A tryptophan in a loop, accompanied by two tyrosines and another tryptophan on strands, marks this site on a GYF domain-containing protein from Actinomycetota. The binder is an antibody Fv. All structures and outcomes here are computed rather than measured, each effect coming from a comparison of predicted interfaces.

Target sequence: MDEPARWYHLQGEDQHGPLDLDTMRRLVLHGTVRPDTYVWADGMPDWLPAGEVPAVTPPADLRGRLDHWR

Starting binder: VH: EVQLVESGGGLVQPGGSLRLSCAASGYTYRVSIDNWVRQAPGKGLEWVGMISVHDDETRYNQKFKDRFTISVDKSKNTLYLQMNSLRAEDTAVYYCARLPLRPLVEYKLYWGQGTLVTVSS VL: DIQMTQSPSSLSASVGDRVTITCRASKTIDDDLAWYQQKPGKAPKLLIYSASTLQSGVPSRFSGSGSGTDFTLTISSLQPEDFATYYCQQDTKDTSTFGQGTKVEIK

Modelled complex:
């Protein structure tokens, strides 16, 4: 998958990154990045909630087992 | 390029209310810190407060917290300042200022040109 | 609240002079300090943020220094267009406060 190499997430006013995609997905699984956490990567026109970004969204079968993911 | 235009200023009697608007045009950001700053005639700058547009968190100069409310309408890309129980000392030019927060984009603070509020009998 | 005290309140200088304006915070603000220029009838213009980082497009004769509680804005060679009032601003995570301003007059 040709996804961006540099990812950021927003915690309050604090921008965290650059992170690789594997690290971002790990943060999603650990609950640091939640569906309403704003994320951004090179090539995106603006920040989006992580739940709207397929590259960082958990797979559908795992999604239902993550209470912190909506 | 972001442009900010304040409106809603004017003459109001003491004890009155007024809502200022700050319409943003050009580029719309989902993540920004938007401020209100005022300046009484012949005086310095005074921070009124701010809103974090992406999470609606507000912070106020404590002097104004009970009388002034900051809000944003994201669908109209418009910042508001609701001012209640106005006093003569609230007479000032009111500026809005927007700080977009994007990675890899230069820090750039955008200002409006101000709108005058006069509180007088 | 953190009080910001600017010095001097005003000054007169000639074109070419080095001008120094100071700002003191009542508590440490690390480097969360900005400098603004304002001309009559205009909105403020950001010159320096994070105490010493020059905003893009601002002439290199402007510089900022300091950290903690004591900060300085320097204009190395004053130009006619630098006639203005200058403000410092602390912008910590909780609140923001401007200094009272320094009016710079050209002789």
């Amino acid at each position: 998958m040709d996804e961006p190499a540099r990812w950021y997430h927003l915690q309050g006013e604090d921008q965290h990154g650059p992170l690789d995609l594997d690290t971002m997905r790990r943060l999603v699984l650990h609950g640091t990045v939640r569906p309403d956490t704003y994320v951004w990567a090179d090539g995106m026109p603006d920040w989006l909630p992580a739940g709207e970004v397929p590259a960082v969204t958990p797979p559908a079968d795992l999604r239902g087992r993550l209470d912190h993911w909506r | 390029e972001v442009q900010l235009v304040e409106s809603g200023g004017g003459l109001v009697q003491p004890g009155g209310s007024l809502r200022l608007s700050c319409a943003a045009s050009g580029y719309t950001y989902r993540v920004s810190i938007d401020n209100w700053v005022r300046q009484a005639p012949g005086k310095g700058l005074e921070w009124v407060g701010m809103i974090s547009v992406h999470d609606d968190e507000t912070r106020y100069n404590q002097k104004f917290k009970d009388r002034f409310t900051i809000s944003v309408d994201k669908s109209k890309n418009t910042l508001y300042l609701q001012m209640n129980s106005l006093r003569a000392e609230d007479t000032a030019v009111y500026y809005c200022a927007r700080l977009p927060l994007r990675p890899l984009v230069e820090y750039k603070l955008y200002w409006g040109q101000g709108t005058l509020v006069t509180v007088s009998s | 609240d953190i009080q910001m005290t600017q010095s001097p309140s005003s000054l007169s200088a000639s074109v070419g002079d080095r001008v120094t304006i100071t700002c003191r915070a009542s508590k440490t603000i690390d480097d969360d300090l900005a400098w603004y220029q304002q001309k009559p009838g205009k909105a403020p213009k950001l010159l320096i943020y994070s105490a010493s980082t020059l905003q893009s497009g601002v002439p290199s004769r402007f510089s900022g220094s300091g950290s903690g509680t004591d900060f300085t804005l320097t204009i190395s060679s004053l130009q006619p267009e630098d006639f203005a009032t200058y403000y410092c601003q602390q912008d910590t995570k909780d609140t923001s406060t401007f200094g009272q301003g320094t009016k710079v007059e050209i002789k």

Numbering is sequential along each chain and follows no antibody scheme. Binder residues are marked heavy or light, and all others belong to the target. Each trial alters the template, the best design so far.

At the start, the loop tryptophan, Trp47, hydrogen-bonds to the backbone of heavy Leu101 and, with Tyr8 and Trp40, lies against heavy Pro103. Heavy Val31 and heavy His54 both meet Leu10 and Tyr38, while heavy Arg30 and heavy Arg59 pair with Glu52 and Glu13, respectively.

The first trial combines heavy Arg59→Val in CDR-H2 with heavy Leu101→Met in CDR-H3, changing the salt-bridge partner of Glu13 and the hydrogen-bond partner of Trp47. With these replacements, predicted affinity falls. No reliable pose emerges. Losing the charge pair is a plausible cause, but the two effects cannot be separated.

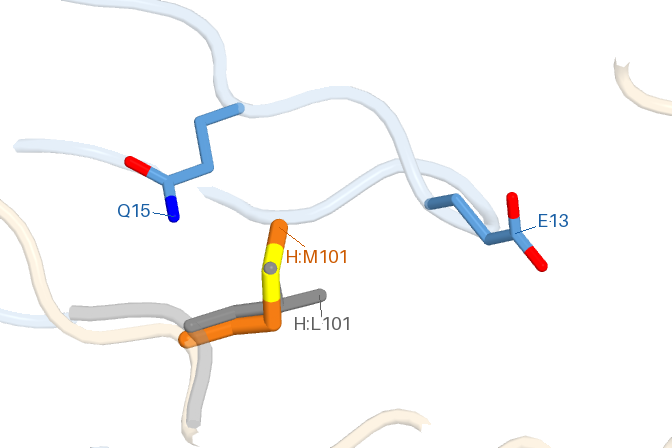
Heavy Leu101→Met, with the old side chain in gray, the new in orange, and target Glu13 and Gln15 in blue. These views use one predicted model apiece and draw its polar contacts as dashes; a bond that most other predictions lack is treated as absent in the text.

The second trial, heavy Arg102→Leu, replaces a CDR-H3 residue that only grazes Gln15, Pro45 and Trp47. The variant is predicted to behave much like the template, which is retained. The leucine rests against Asp46, heavy Tyr27 shifts its hydrogen bond from the Pro45 backbone to Asp46, and heavy Leu104 reaches Arg6. Heavy Glu57, however, approaches the like-charged Glu13, so gains and costs may cancel.

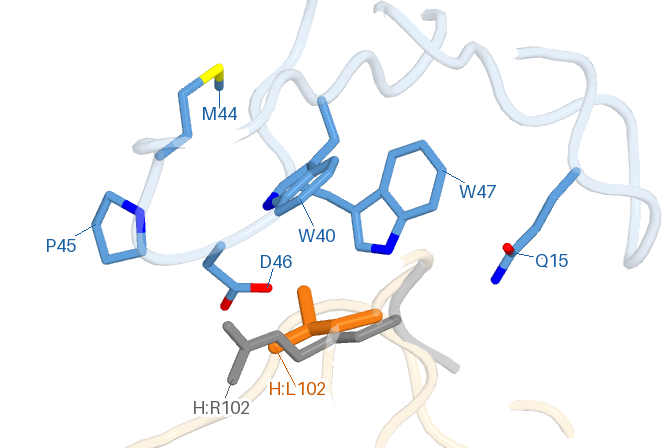
Heavy Arg102→Leu, with target Gln15, Trp40, Met44, Pro45, Asp46 and Trp47.

The third trial pairs heavy Ser52→Leu in CDR-H2 with heavy Glu106→Arg in CDR-H3. Neither original residue has a lasting target contact. According to the structural model, the pair increases binding, and both enter the template. Heavy Leu52 now lies against Gly12 and heavy Leu104 against Tyr8, although hydrogen bonds from heavy Tyr27 to Pro45 and heavy Arg30 to Asp46 disappear. Glycine leaves its backbone accessible, which may suit a larger nonpolar neighbor. Heavy Arg106 finds no steady partner, though its charge may complement the acidic site from a distance. Neither replacement can be credited alone.

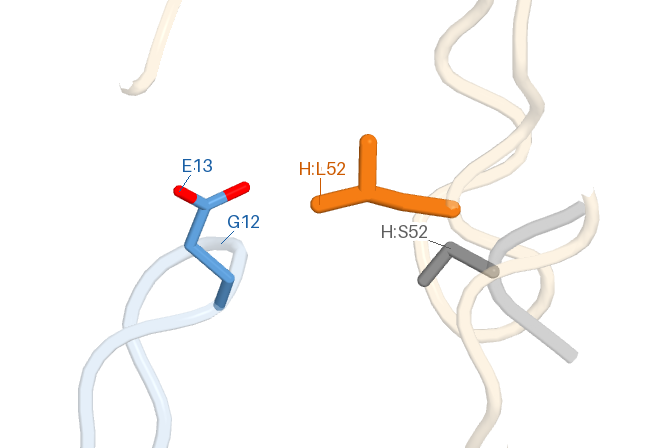
Heavy Ser52→Leu, with target Gly12 and Glu13.

The fourth trial makes heavy Leu101→Phe and, in CDR-L3, light Lys93→His. In this template the leucine just brushes Leu10, Glu13 and Trp47, and the lysine forms a salt bridge with Asp14. With both replacements, computed affinity drops. The pose is uncertain, so the cause could be the bulky phenyl ring, the exchange of lysine for a mostly neutral histidine, or both.

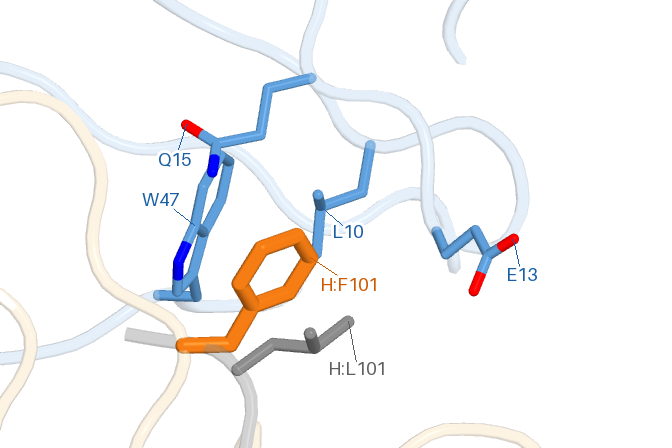
Heavy Leu101→Phe, with target Leu10, Glu13, Gln15 and Trp47.

The fifth trial changes the same lightly engaged leucine alone, as heavy Leu101→Trp. This variant is modelled as a compromised binder and cannot be placed reliably on the target. An indole may need more room than the position offers, a reading compatible with the phenylalanine result.

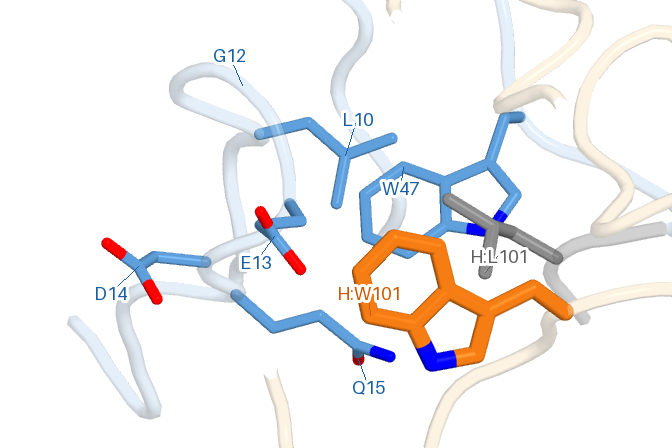
Heavy Leu101→Trp, with target residues including Leu10, Glu13, Gln15 and Trp47.

The sixth trial, heavy Asp55→Glu, lengthens a CDR-H2 side chain that scarcely reaches Gly12. In the model, binding is essentially unaffected, and the template stands. The glutamate hydrogen-bonds to the Gly12 backbone, but the cost of ordering and partly desolvating a flexible acid may offset that gain.

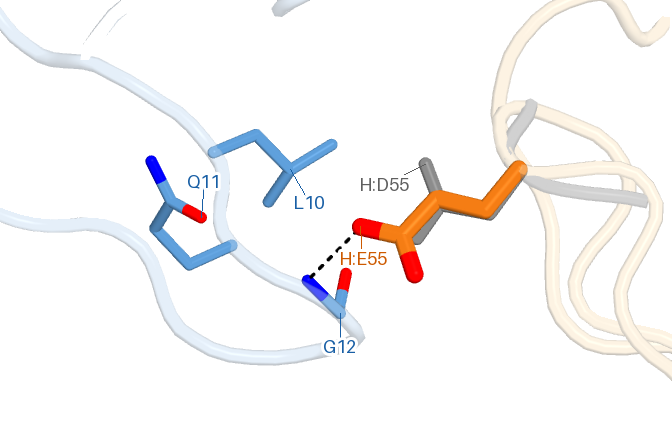
Heavy Asp55→Glu, with target Leu10, Gln11 and Gly12.

The seventh trial, heavy Val31→Leu, turns to CDR-H1, where the valine nestles against Leu10, Tyr38 and Trp47. With leucine, predicted affinity declines. There is no dependable pose to inspect, but the longer side chain may crowd these three residues.

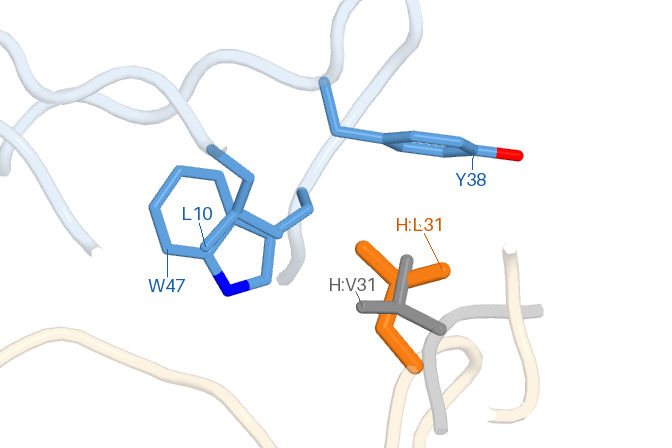
Heavy Val31→Leu, with target Leu10, Tyr38 and Trp47.

The eighth trial, heavy Val31→His, offers the same three residues an imidazole. The variant is predicted to be a poorer binder, again without a well-defined pose. Histidine and leucine differ in polarity but both exceed valine in size, which suggests bulk as their shared difficulty.

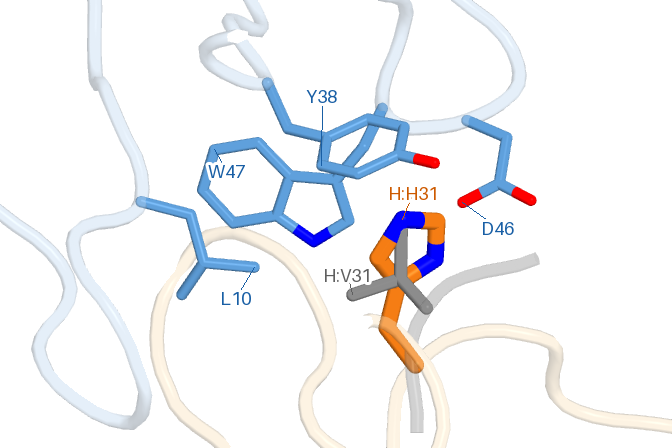
Heavy Val31→His, with target Leu10, Tyr38, Asp46 and Trp47.

The ninth trial, light Asp91→Tyr, alters a CDR-L3 residue with no persistent target contact. Modelled binding remains about the same, and the replacement is set aside. The tyrosine also fails to engage the target, which probably explains the result. Elsewhere, heavy Asp55 gains a hydrogen bond to the Gly12 backbone, without evident benefit.

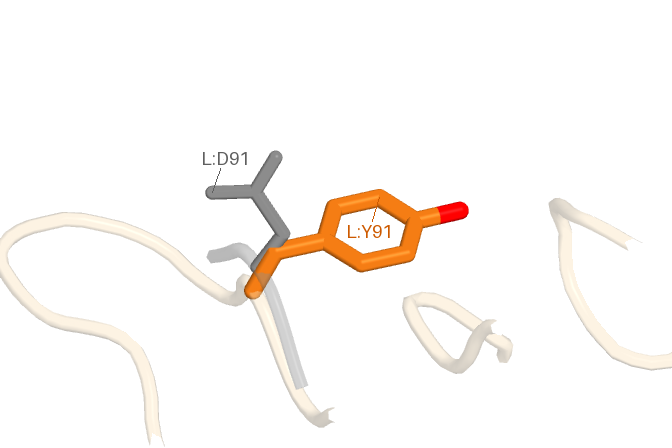
Light Asp91→Tyr, with no target residue near enough to be drawn.

The tenth trial, heavy Val31→Ala, trims the side chain touching Leu10, Tyr38 and Trp47 to a methyl group. With alanine, predicted affinity rises, and the variant becomes the template. The alanine keeps only the Tyr38 contact, but heavy Tyr27 now hydrogen-bonds to Asp46, heavy Arg30 settles against that aspartate, and heavy Leu101 meets Glu13. Together, the variants at this position suggest that a small side chain lets the surrounding loops seat more closely.

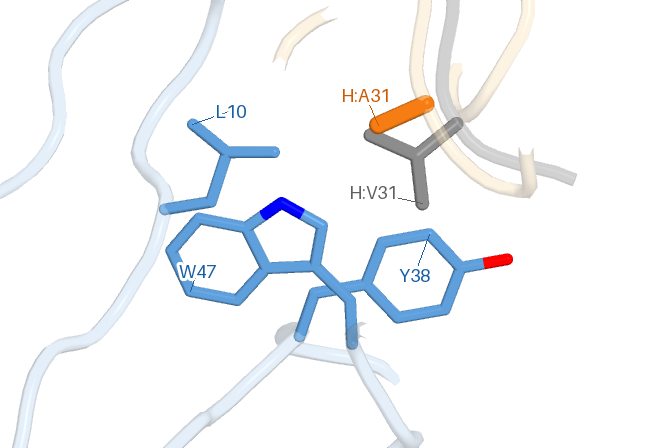
Heavy Val31→Ala, with target Leu10, Tyr38 and Trp47.

The eleventh trial, heavy Asp56→Gly, removes a CDR-H2 side chain that has no regular partner on the target. The variant is computed to be roughly equivalent to the template and is not adopted. Glycine is equally unengaged, so the position appears to contribute little.

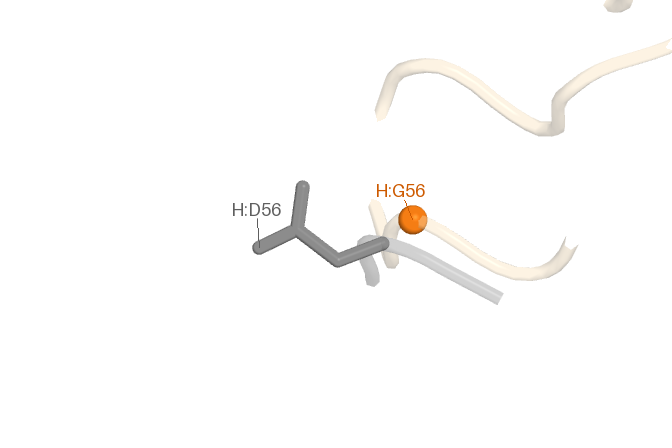
Heavy Asp56→Gly, with no target residue within drawing range.

The twelfth trial, heavy Val105→Leu, enlarges a CDR-H3 residue that also lacks a stable target contact. According to the model, the replacement increases binding, and it is carried forward. The contacts do not explain why: the leucine gains none, and heavy Tyr27 loses its hydrogen bond to Asp46.

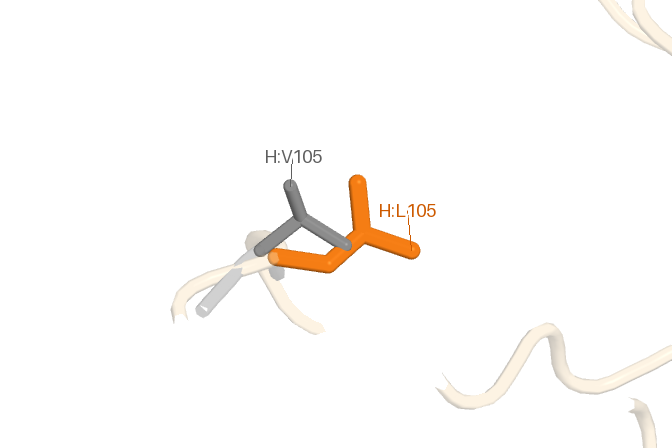
Heavy Val105→Leu, with no target residue close enough to show.

The thirteenth trial is heavy Arg102→Gly. In the present template, this arginine hydrogen-bonds to the Pro45 backbone and lies along Asp46. With glycine, expected affinity falls sharply. Both interactions vanish, leaving only glancing contact with Gln15 and Trp47. Their loss probably accounts for the decline, perhaps compounded by a more flexible loop.

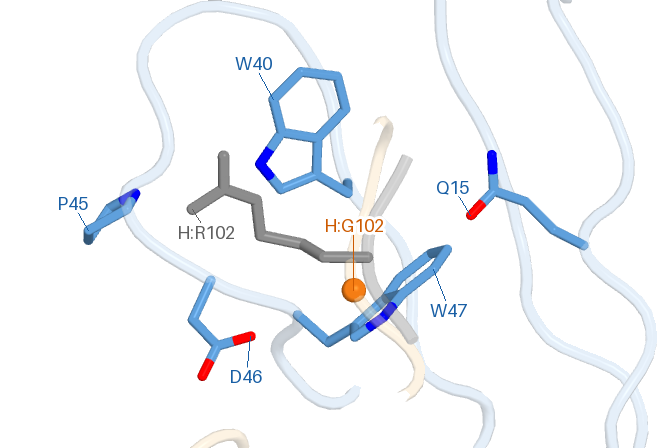
Heavy Arg102→Gly, with target Gln15, Trp40, Pro45, Asp46 and Trp47.

The fourteenth trial repeats heavy Arg102→Leu, now with the arginine engaging Pro45 and Asp46. The variant is predicted to be a weaker binder. Leucine contacts Trp40, Asp46 and Trp47, but its side chain cannot donate a hydrogen bond. Heavy Tyr27 gains contacts with Asp46 and heavy Leu52 with Glu13, while heavy His54 leaves Tyr38. The same replacement was neutral when the arginine only grazed the target, so the penalty probably reflects the bond to Pro45 formed since.

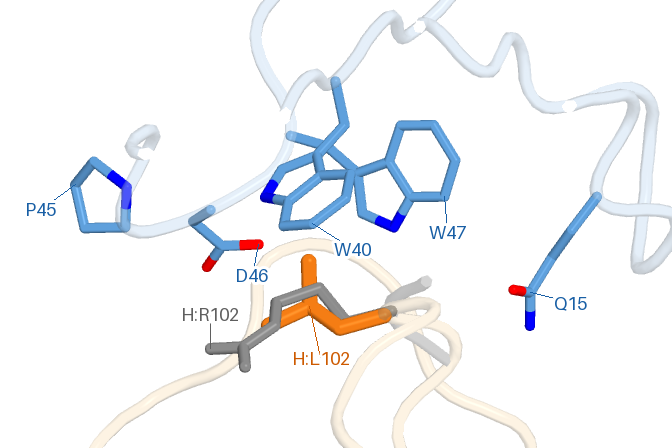
Heavy Arg102→Leu, with target Gln15, Trp40, Pro45, Asp46 and Trp47.

The fifteenth trial combines heavy Arg102→Leu, again replacing the partner of Pro45 and Asp46, with heavy Leu109→Gln at a CDR-H3 position without steady target contact. In the structural model, the pair decreases binding. Heavy Leu102 again meets Trp40, Asp46 and Trp47, and the glutamine finds no partner, apparently leaving the missing hydrogen bond uncompensated.

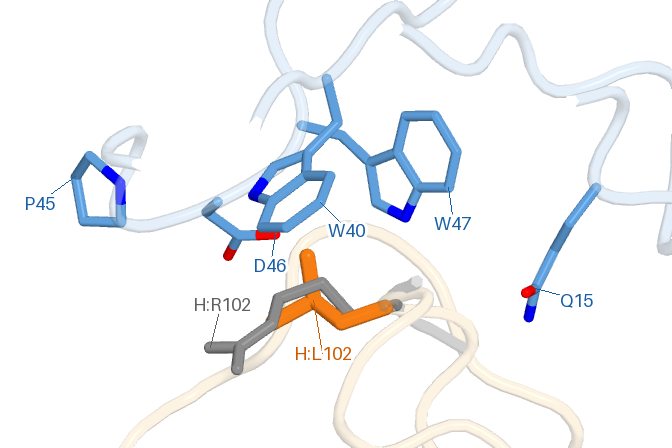
Heavy Arg102→Leu, shown with target Gln15, Trp40, Pro45, Asp46 and Trp47.

The best design is the template from the twelfth trial, carrying heavy Ser52→Leu, heavy Glu106→Arg, heavy Val31→Ala and heavy Val105→Leu. Its predicted binding is far better than that of the start, although the interface is modelled with only moderate confidence.

Final binder: VH: EVQLVESGGGLVQPGGSLRLSCAASGYTYRASIDNWVRQAPGKGLEWVGMILVHDDETRYNQKFKDRFTISVDKSKNTLYLQMNSLRAEDTAVYYCARLPLRPLLRYKLYWGQGTLVTVSS VL: DIQMTQSPSSLSASVGDRVTITCRASKTIDDDLAWYQQKPGKAPKLLIYSASTLQSGVPSRFSGSGSGTDFTLTISSLQPEDFATYYCQQDTKDTSTFGQGTKVEIK

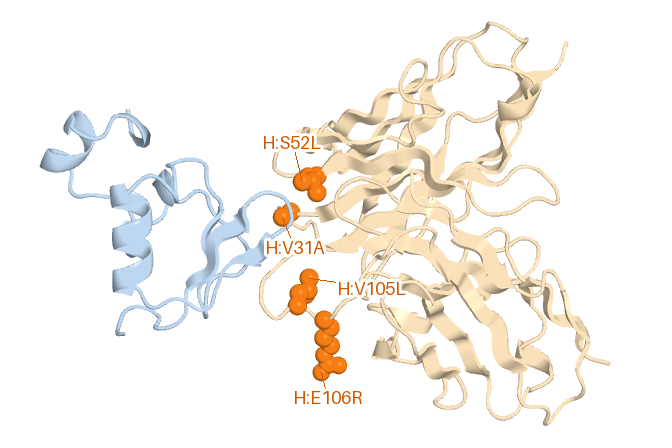
The final complex, with the target in pale blue, the binder in pale orange, and side chains that differ from the start as orange spheres.

Against this target, the predictions favor nonpolar cover for the aromatic residues: heavy Pro103 on Tyr8, Trp40 and Trp47, heavy Leu104 on Trp40, and a small heavy Ala31 on Tyr38. Hydrogen bonds hold the target's loops, joining heavy Arg102 to Pro45, heavy Arg30 to Asp46 and Trp47, the heavy Leu101 backbone to Trp47, and heavy His54 to Gly12. Positive side chains, heavy Arg59 and light Lys93, complement Glu13 and Asp14. Heavy Leu52 and heavy Arg106 are supported as a pair, and heavy Leu105 without a clear structural reason. The predictions disfavor side chains larger than valine at heavy 31, tryptophan at heavy 101, and removal of heavy Arg102 once it bonds to Pro45. Less certainly, since the evidence comes from paired replacements, they also disfavor giving up either salt bridge.